# Changing an antibody Fv against an MqsA family antitoxin

The target was a bacterial MqsA family antitoxin from a type II toxin-antitoxin system, possibly a single domain of it: MKCVVCKGGELAPGKTTVKVQRGETLVIIKDVPADVCQDCGEAYLDSNVAKKIEQQVEEAVARHTEIEILRYAA

The starting binder was an antibody Fv: VH: EVQLVESGGGLVQPGGSLRLSCAASGFTISEYRMNWVRQAPGKGLEWVGQILDGKKKYTTHYAESVKGRFTISRDDSKNSLYLQMNSLKTEDTAVYYCARGDYSPSGGFEYWGQGTTVTVSS VL: DIVMTQTPLSLSVTPGQPASISCKSSQSVVDYYGITYLNWVLQKPGQSPQRLIYEISIRSSGVPDRFSGSGSGTDFTLKISRVEAEDVGVYYCMQDFSEYTFGQGTKLEIK

Modelled complex:
């Protein structure tokens, strides 16, 4: 599968770090499963992964912290 | 006003080298993918290569006809794009255009320079 | 490489009449989300190329609405509803799905 961002790379299964600023809270989620472009590093998440990311972000925001660094919860 | 101005073209012998420059104004190239496209005399357009921005690791891609001989680089602090051409062949004779890629999924080349002429002849 | 094939390679059109240019890709230029990576470029005599249409049918700023693009899959068409003298030049289709490939060009002339 080709990367549509760089227009020259191939995608392969990998991991990425997602950073989300939600209000006053910055949430960083590591080890997120993604298809990753082998040339430019662009990451592509499927819808199930994106839903879990949103859940983790909402839980982190509810804790009222300034910064949380989490791992992806499979 | 967005402008792209190519320079450095000239006459060179086969096997020689030449370096082209493209000076950008009216925008900051650091946020864009940049391209070289060429047109041989009386012929159509041929993509030469691209260089992506720093968020995409300055990734480069080249047309097969120039791979291994041409190198694209950029200097974002000087708002400039470069094409180093080595081992030149007569078939490299063309007008060389600098072009800016759009950030839309299929934006093509929104802005083009005026071109600089490279002639490879003995 | 994705090969882009244009027909015709030359057109001679009476002013005020329509023109149509075909472009075929050797493989699909459509991504998973249904976005099609097909552009049209115009090079007027003595000028640099300029983007005319991108993503099949979206006109660049300043392009008159007599220009329209259509197509799907591998078959694409540029239409000019009423050709004017300022429309002379060479028209290229271009794919930007997998790197960048231009068609051979179609020269439009006024007869």

I use HC and LC for the binder's heavy and light chains, numbered sequentially along each chain and not by an antibody scheme. Every structure and every shift in binding described here was computed, and none was measured.

The site consisted mainly of two cysteine-containing target loops, one around Val4 to Gly8 and the other around Asp39 and Cys40, with the adjoining strand residues. In the starting model, CDR-H2 and the framework residue HC His61 spanned both loops. CDR-L1 met target Val4, while CDR-H1, CDR-H3 and CDR-L3 gathered around target Lys7. Each trial was built on, and compared with, the best design up to that point, which I call the working design.

## Trial 1: LC D31I

Next to the starting design, the LC D31I variant was predicted to bind the target worse. LC Asp31, in CDR-L1, had only grazed target Val4. Isoleucine might seem a natural neighbour for valine, but the variant could not be placed reliably on the target, so the contacts did not explain the loss. Aspartate stayed.

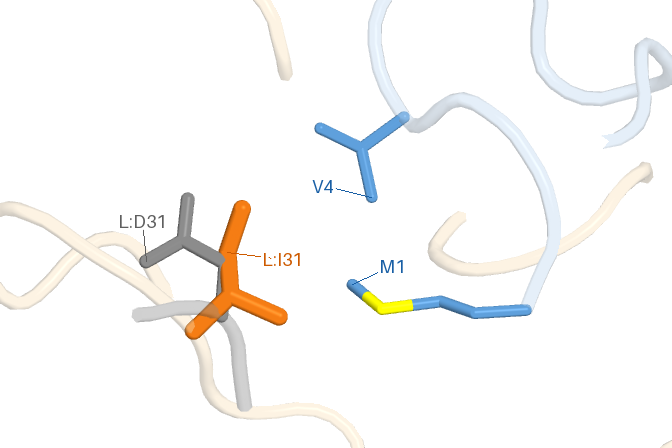
LC D31I near target Met1 and Val4, with the old binder laid onto the new pose, the old side chain gray, the new one orange and target residues blue. These views use one predicted model apiece and draw its polar contacts as dashes; a bond that most other predictions lack is treated as absent in the text.

## Trial 2: HC R33E, HC K57Y and LC D31M

The variant combining HC R33E, HC K57Y and LC D31M came out of the prediction as strongly affinity-lowering. HC Arg33, in CDR-H1, had hydrogen-bonded to the backbone of target Val5 and rested against Lys7. HC Lys57, in CDR-H2, had lain against target Cys40, and LC Asp31 had been peripheral. With simultaneous changes and no trustworthy model of the new complex, the blame could not be assigned. All three were dropped.

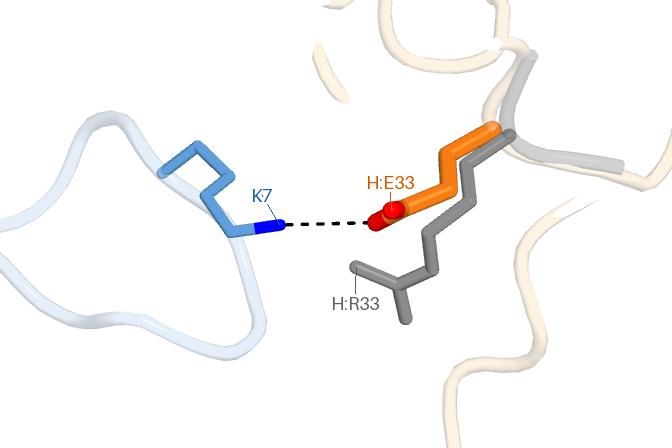
HC R33E beside target Lys7, with the old binder laid onto the new pose.

## Trial 3: LC F97D

Against the working design, LC F97D was predicted to leave the Fv a poorer binder. LC Phe97, in CDR-L3, had made only glancing contact with target Val4 and Lys7, and the variant's binding mode was uncertain. A small, charged side chain may have been a poor substitute for an aromatic ring beside a valine, or the ring may have supported the loop's shape. Phenylalanine was retained.

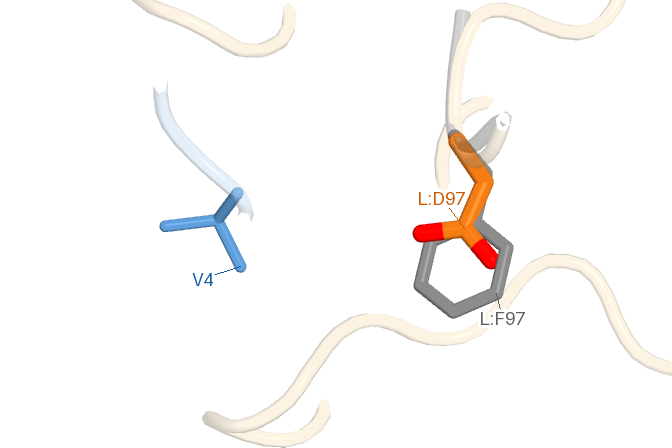
LC F97D shown with target Val4.

## Trial 4: HC R33G

Under HC R33G, predicted binding was essentially unaffected. Glycine gave up the arginine's hydrogen bond to the target Val5 backbone and its contact with Lys7, and made no lasting contact of its own. Perhaps those interactions had only just paid for holding a positive charge beside a lysine. This also suggested that simply losing the arginine did not account for trial 2. The starting design remained the working design.

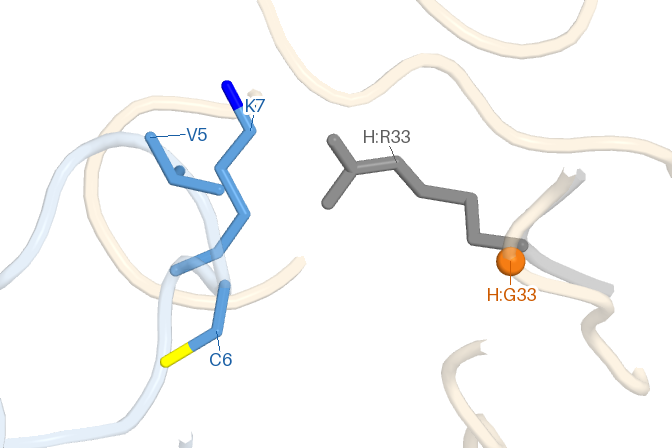
HC R33G with target Val5, Cys6 and Lys7.

## Trial 5: HC K56H

Compared with the working design, the HC K56H variant was modelled as binding better. In CDR-H2, HC Lys56 had leaned on target Val5 and Cys40 and formed a salt bridge with Glu42. Histidine kept that packing and hydrogen-bonded to Glu42 instead, while HC Thr59 gained contact with target Cys40. A compact ring has less flexibility to lose on binding than lysine does, which may have suited this partly nonpolar, partly acidic spot. The change was carried forward.

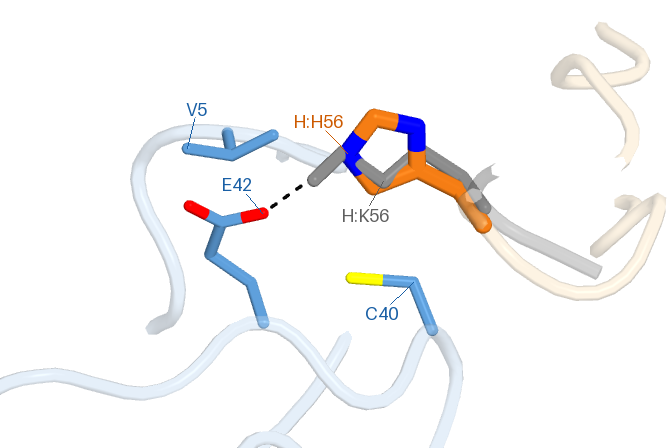
HC K56H among target Val5, Cys40 and Glu42.

## Trial 6: HC K57R, LC Y33W and LC E99Q

Together, HC K57R, LC Y33W and LC E99Q were computed to be affinity-enhancing. HC Arg57 stayed against target Cys40, as the lysine had, and also reached Gly41. In CDR-L1, LC Tyr33 had had no consistent partner, whereas the larger tryptophan lay against target Tyr44. In CDR-L3, LC Gln99 preserved the glutamate's main-chain hydrogen bond with the backbone of target Lys7.

The new aromatic contact was a plausible contributor, but none of these changes was tried alone, so the credit belonged to the set. All three entered the working design.

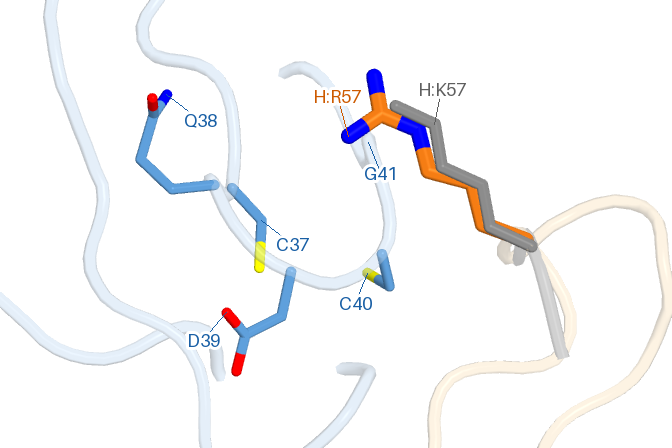
HC K57R beside the target stretch from Cys37 to Gly41.

## Trial 7: LC D96E

LC D96E was predicted to leave the Fv about as good a binder as the working design. Like aspartate, glutamate at this CDR-L3 position sat against target Lys7 and hydrogen-bonded to it through the binder's backbone. Elsewhere, HC Pro105 replaced HC Tyr103 against target Val5, and HC Arg33 lost contact with Lys7. The extra methylene seemed tolerable with the negative charge preserved, but the change was not adopted.

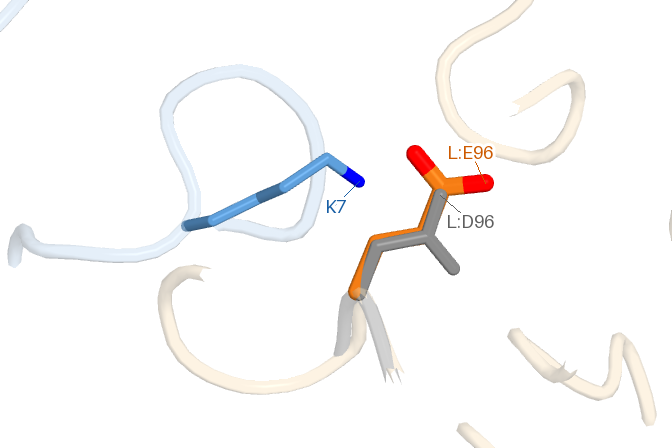
LC D96E next to target Lys7.

## Trial 8: LC S98D

With LC S98D, computed binding stayed about the same. LC Ser98, in CDR-L3, had only brushed target Lys7. Aspartate lay against target Lys2 and formed a salt bridge with it, and LC Asp96 gained a salt bridge with Lys7. Charged groups must shed water to pair up, a cost that may have cancelled the attraction here. The working design kept serine.

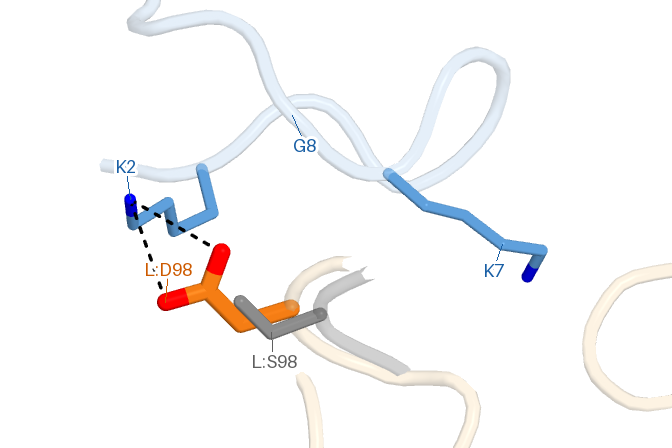
LC S98D with target Lys2, Lys7 and Gly8.

## Trial 9: LC D96R

Next to the working design, the LC D96R variant was predicted to bind far worse. LC Asp96 had sat directly against target Lys7, and with arginine there no dependable arrangement of the complex emerged. A longer, positive side chain probably crowded or repelled the lysine, although there were no reliable new contacts to confirm that. The change was discarded.

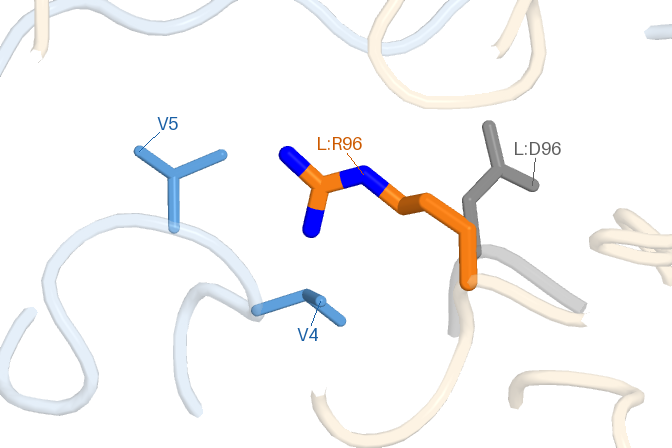
LC D96R near target Val4 and Val5, with the old binder laid onto the new pose.

## Trial 10: LC Y32R

The prediction classed LC Y32R as affinity-preserving. LC Tyr32, in CDR-L1, had not engaged the target consistently, while arginine reached target Met1. Chain ends are often mobile, so touching this one may have been worth little. Tyrosine stayed in the working design.

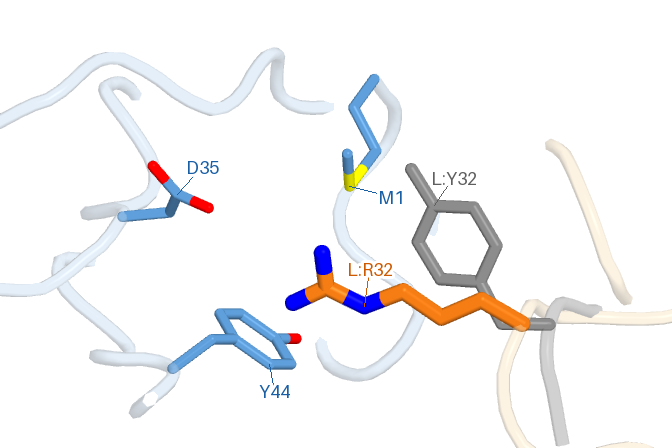
LC Y32R with target Met1, Asp35 and Tyr44.

## Trial 11: LC Y100V

Against the working design, LC Y100V was expected to make the Fv a poorer binder. LC Tyr100, in CDR-L3, had flanked target Lys7, and the shorter valine no longer held any contact. HC Arg33 also lost its interactions with target Val5 and Lys7, and HC Tyr103 came away from Val5. The ring probably offered a broad surface for the lysine's aliphatic stem, and may have braced nearby HC residues too. It was retained.

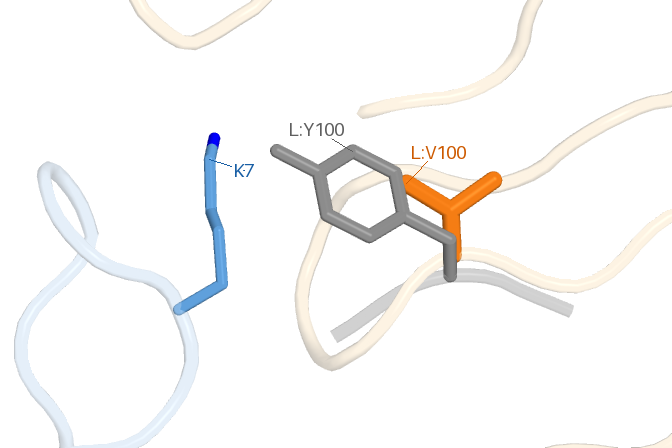
LC Y100V beside target Lys7.

## Trial 12: HC L52M

Under HC L52M, predicted binding improved. HC Leu52, in CDR-H2, had contacted target Cys6, whereas methionine covered both Val5 and Cys6. HC Pro105 also settled against target Val5, and HC His61 against Asp39. HC Arg33 lost its hydrogen bond to Val5 and its packing with Lys7, but its positive charge was no longer close to that lysine either.

The flexible, unbranched methionine may have fitted this nonpolar patch more closely, with reduced repulsion as a possible bonus. The change joined the working design.

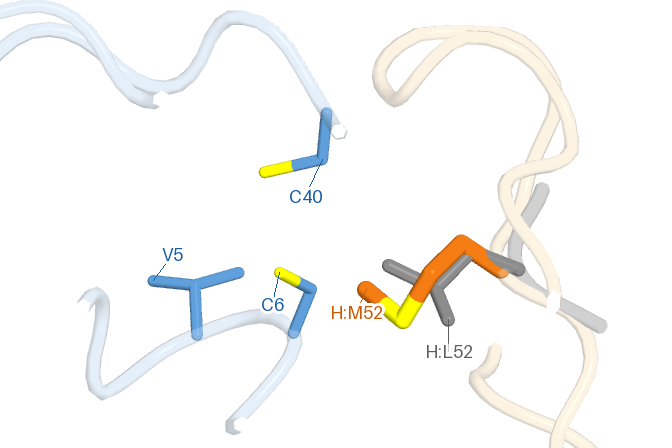
HC L52M with target Val5, Cys6 and Cys40.

## Trial 13: LC D96Y

Relative to the new working design, the LC D96Y variant bound far worse in the prediction. Tyrosine kept the backbone hydrogen bond to target Lys7 but lost the aspartate's packing against it. HC Pro105 let go of target Val5 and Lys7, and LC Tyr37 left Val4. A restored hydrogen bond from HC Arg33 to Val5 and a contact between HC Met52 and target Cys40 did not compensate.

Taken with the glutamate and arginine results, this suggested that the position needed a modestly sized acid, though charge and bulk were never separated. Aspartate stayed.

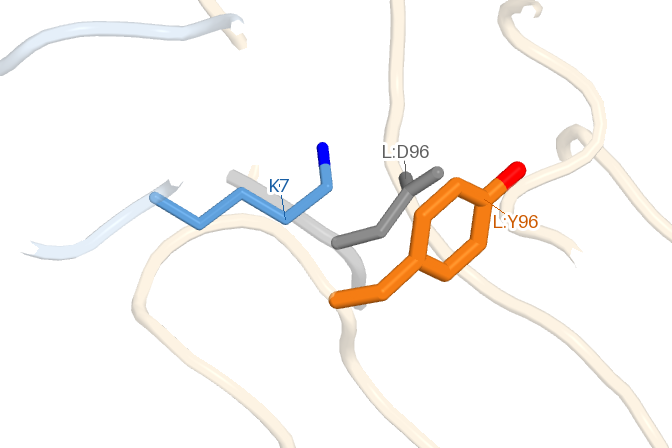
LC D96Y next to target Lys7.

## Trial 14: LC F97Q

LC F97Q was computed to be strongly affinity-lowering. By this stage LC Phe97 rested against target Val4, while glutamine only skimmed Cys3 and Lys7. The packing of HC His61 with target Asp39 and of HC Pro105 with Val5 disappeared, and HC Arg33 again lay close to the like-charged Lys7. As with aspartate in trial 3, a polar side chain apparently could not stand in for the hydrophobic ring. The change was dropped.

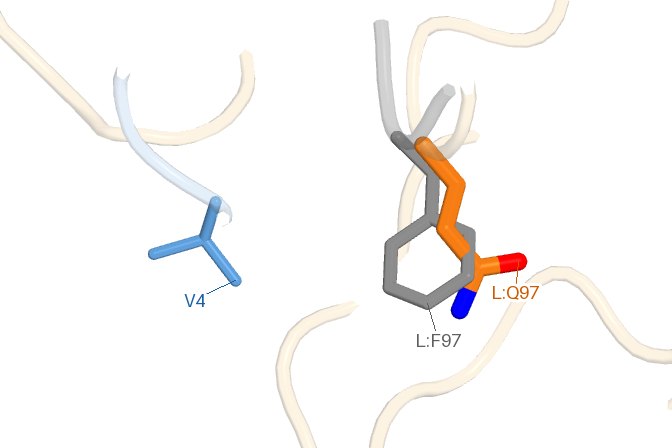
LC F97Q shown with target Val4.

## Trial 15: HC M52I, LC W33F and LC F97E

The combination of HC M52I, LC W33F and LC F97E was predicted to leave the Fv a much poorer binder than the working design. HC Ile52 held target Cys6 but lost Val5. LC Phe33 kept target Tyr44 and added Val4, whereas LC Glu97 gave up Val4 for faint contact with Lys2 and Lys7. HC Pro105 disengaged from target Val5 and Lys7, HC Arg33 returned to them, and HC His61 lost its packing with Asp39.

The earlier polar replacements of LC Phe97 made glutamate a reasonable suspect, but this trial did not isolate it. None of the changes was kept.

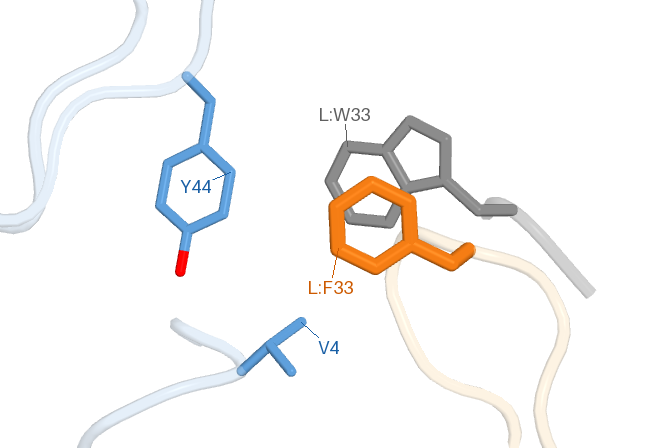
LC W33F with target Val4 and Tyr44.

## Trial 16: HC H56L, LC W33F and LC S98E

Under HC H56L, LC W33F and LC S98E, modelled binding was far worse. HC Leu56 still lay against target Val5 and Cys40 but could not make the histidine's hydrogen bond to Glu42. LC Phe33 lost target Tyr44 this time, so the smaller ring's reach seemed to depend on context. LC Glu98 made fuller contact with target Lys2 than serine had, without a salt bridge.

Packing was also lost between HC Met52 and target Val5, HC His61 and Asp39, and LC Tyr37 and Val4, although HC Arg33 regained its hydrogen bond to Val5. Any of these losses could have contributed, and the whole set was discarded.

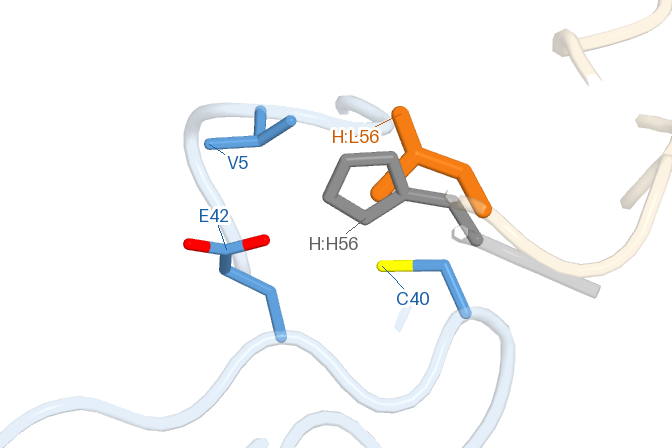
HC H56L among target Val5, Cys40 and Glu42.

## The final design

The best design was the one from trial 12, carrying HC L52M, K56H and K57R with LC Y33W and E99Q: VH: EVQLVESGGGLVQPGGSLRLSCAASGFTISEYRMNWVRQAPGKGLEWVGQIMDGKHRYTTHYAESVKGRFTISRDDSKNSLYLQMNSLKTEDTAVYYCARGDYSPSGGFEYWGQGTTVTVSS VL: DIVMTQTPLSLSVTPGQPASISCKSSQSVVDYWGITYLNWVLQKPGQSPQRLIYEISIRSSGVPDRFSGSGSGTDFTLKISRVEAEDVGVYYCMQDFSQYTFGQGTKLEIK

It was predicted to bind far better than the starting Fv, with moderate confidence in the modelled interface.

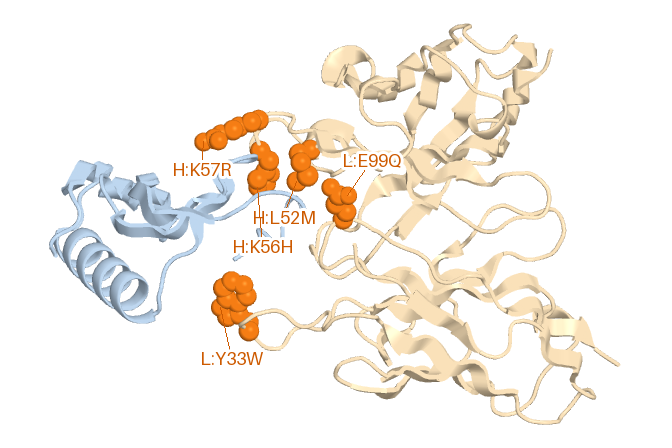
The whole final complex, with the target pale blue, the binder pale orange and side chains that differ from the start as orange spheres.

## What the predictions favored

On the HC side, the predictions favored close coverage of target Val5, Cys6 and Cys40, with a flexible hydrophobic methionine at HC 52 and, at HC 56, a histidine able both to pack and to hydrogen-bond to Glu42. HC Arg57 by target Cys40 and LC Trp33 on Tyr44 were favored as a set with LC Gln99. HC Gln50, Thr59, His61 and Pro105 supplied hydrogen bonds, and LC Tyr37 covered target Val4, but these positions were never varied.

On the LC side, the predictions favored keeping the surroundings of target Lys7 and Val4 intact, with an acid at LC 96, a hydrophobic ring at LC 97 and tyrosine at LC 100. HC Arg33 appeared dispensable, and extra contacts with target Met1 or Lys2 brought no clear predicted gain. The changes to avoid were arginine or tyrosine at LC 96, polar or acidic residues at LC 97, a short side chain such as valine at LC 100 and, for unclear reasons, isoleucine at LC 31.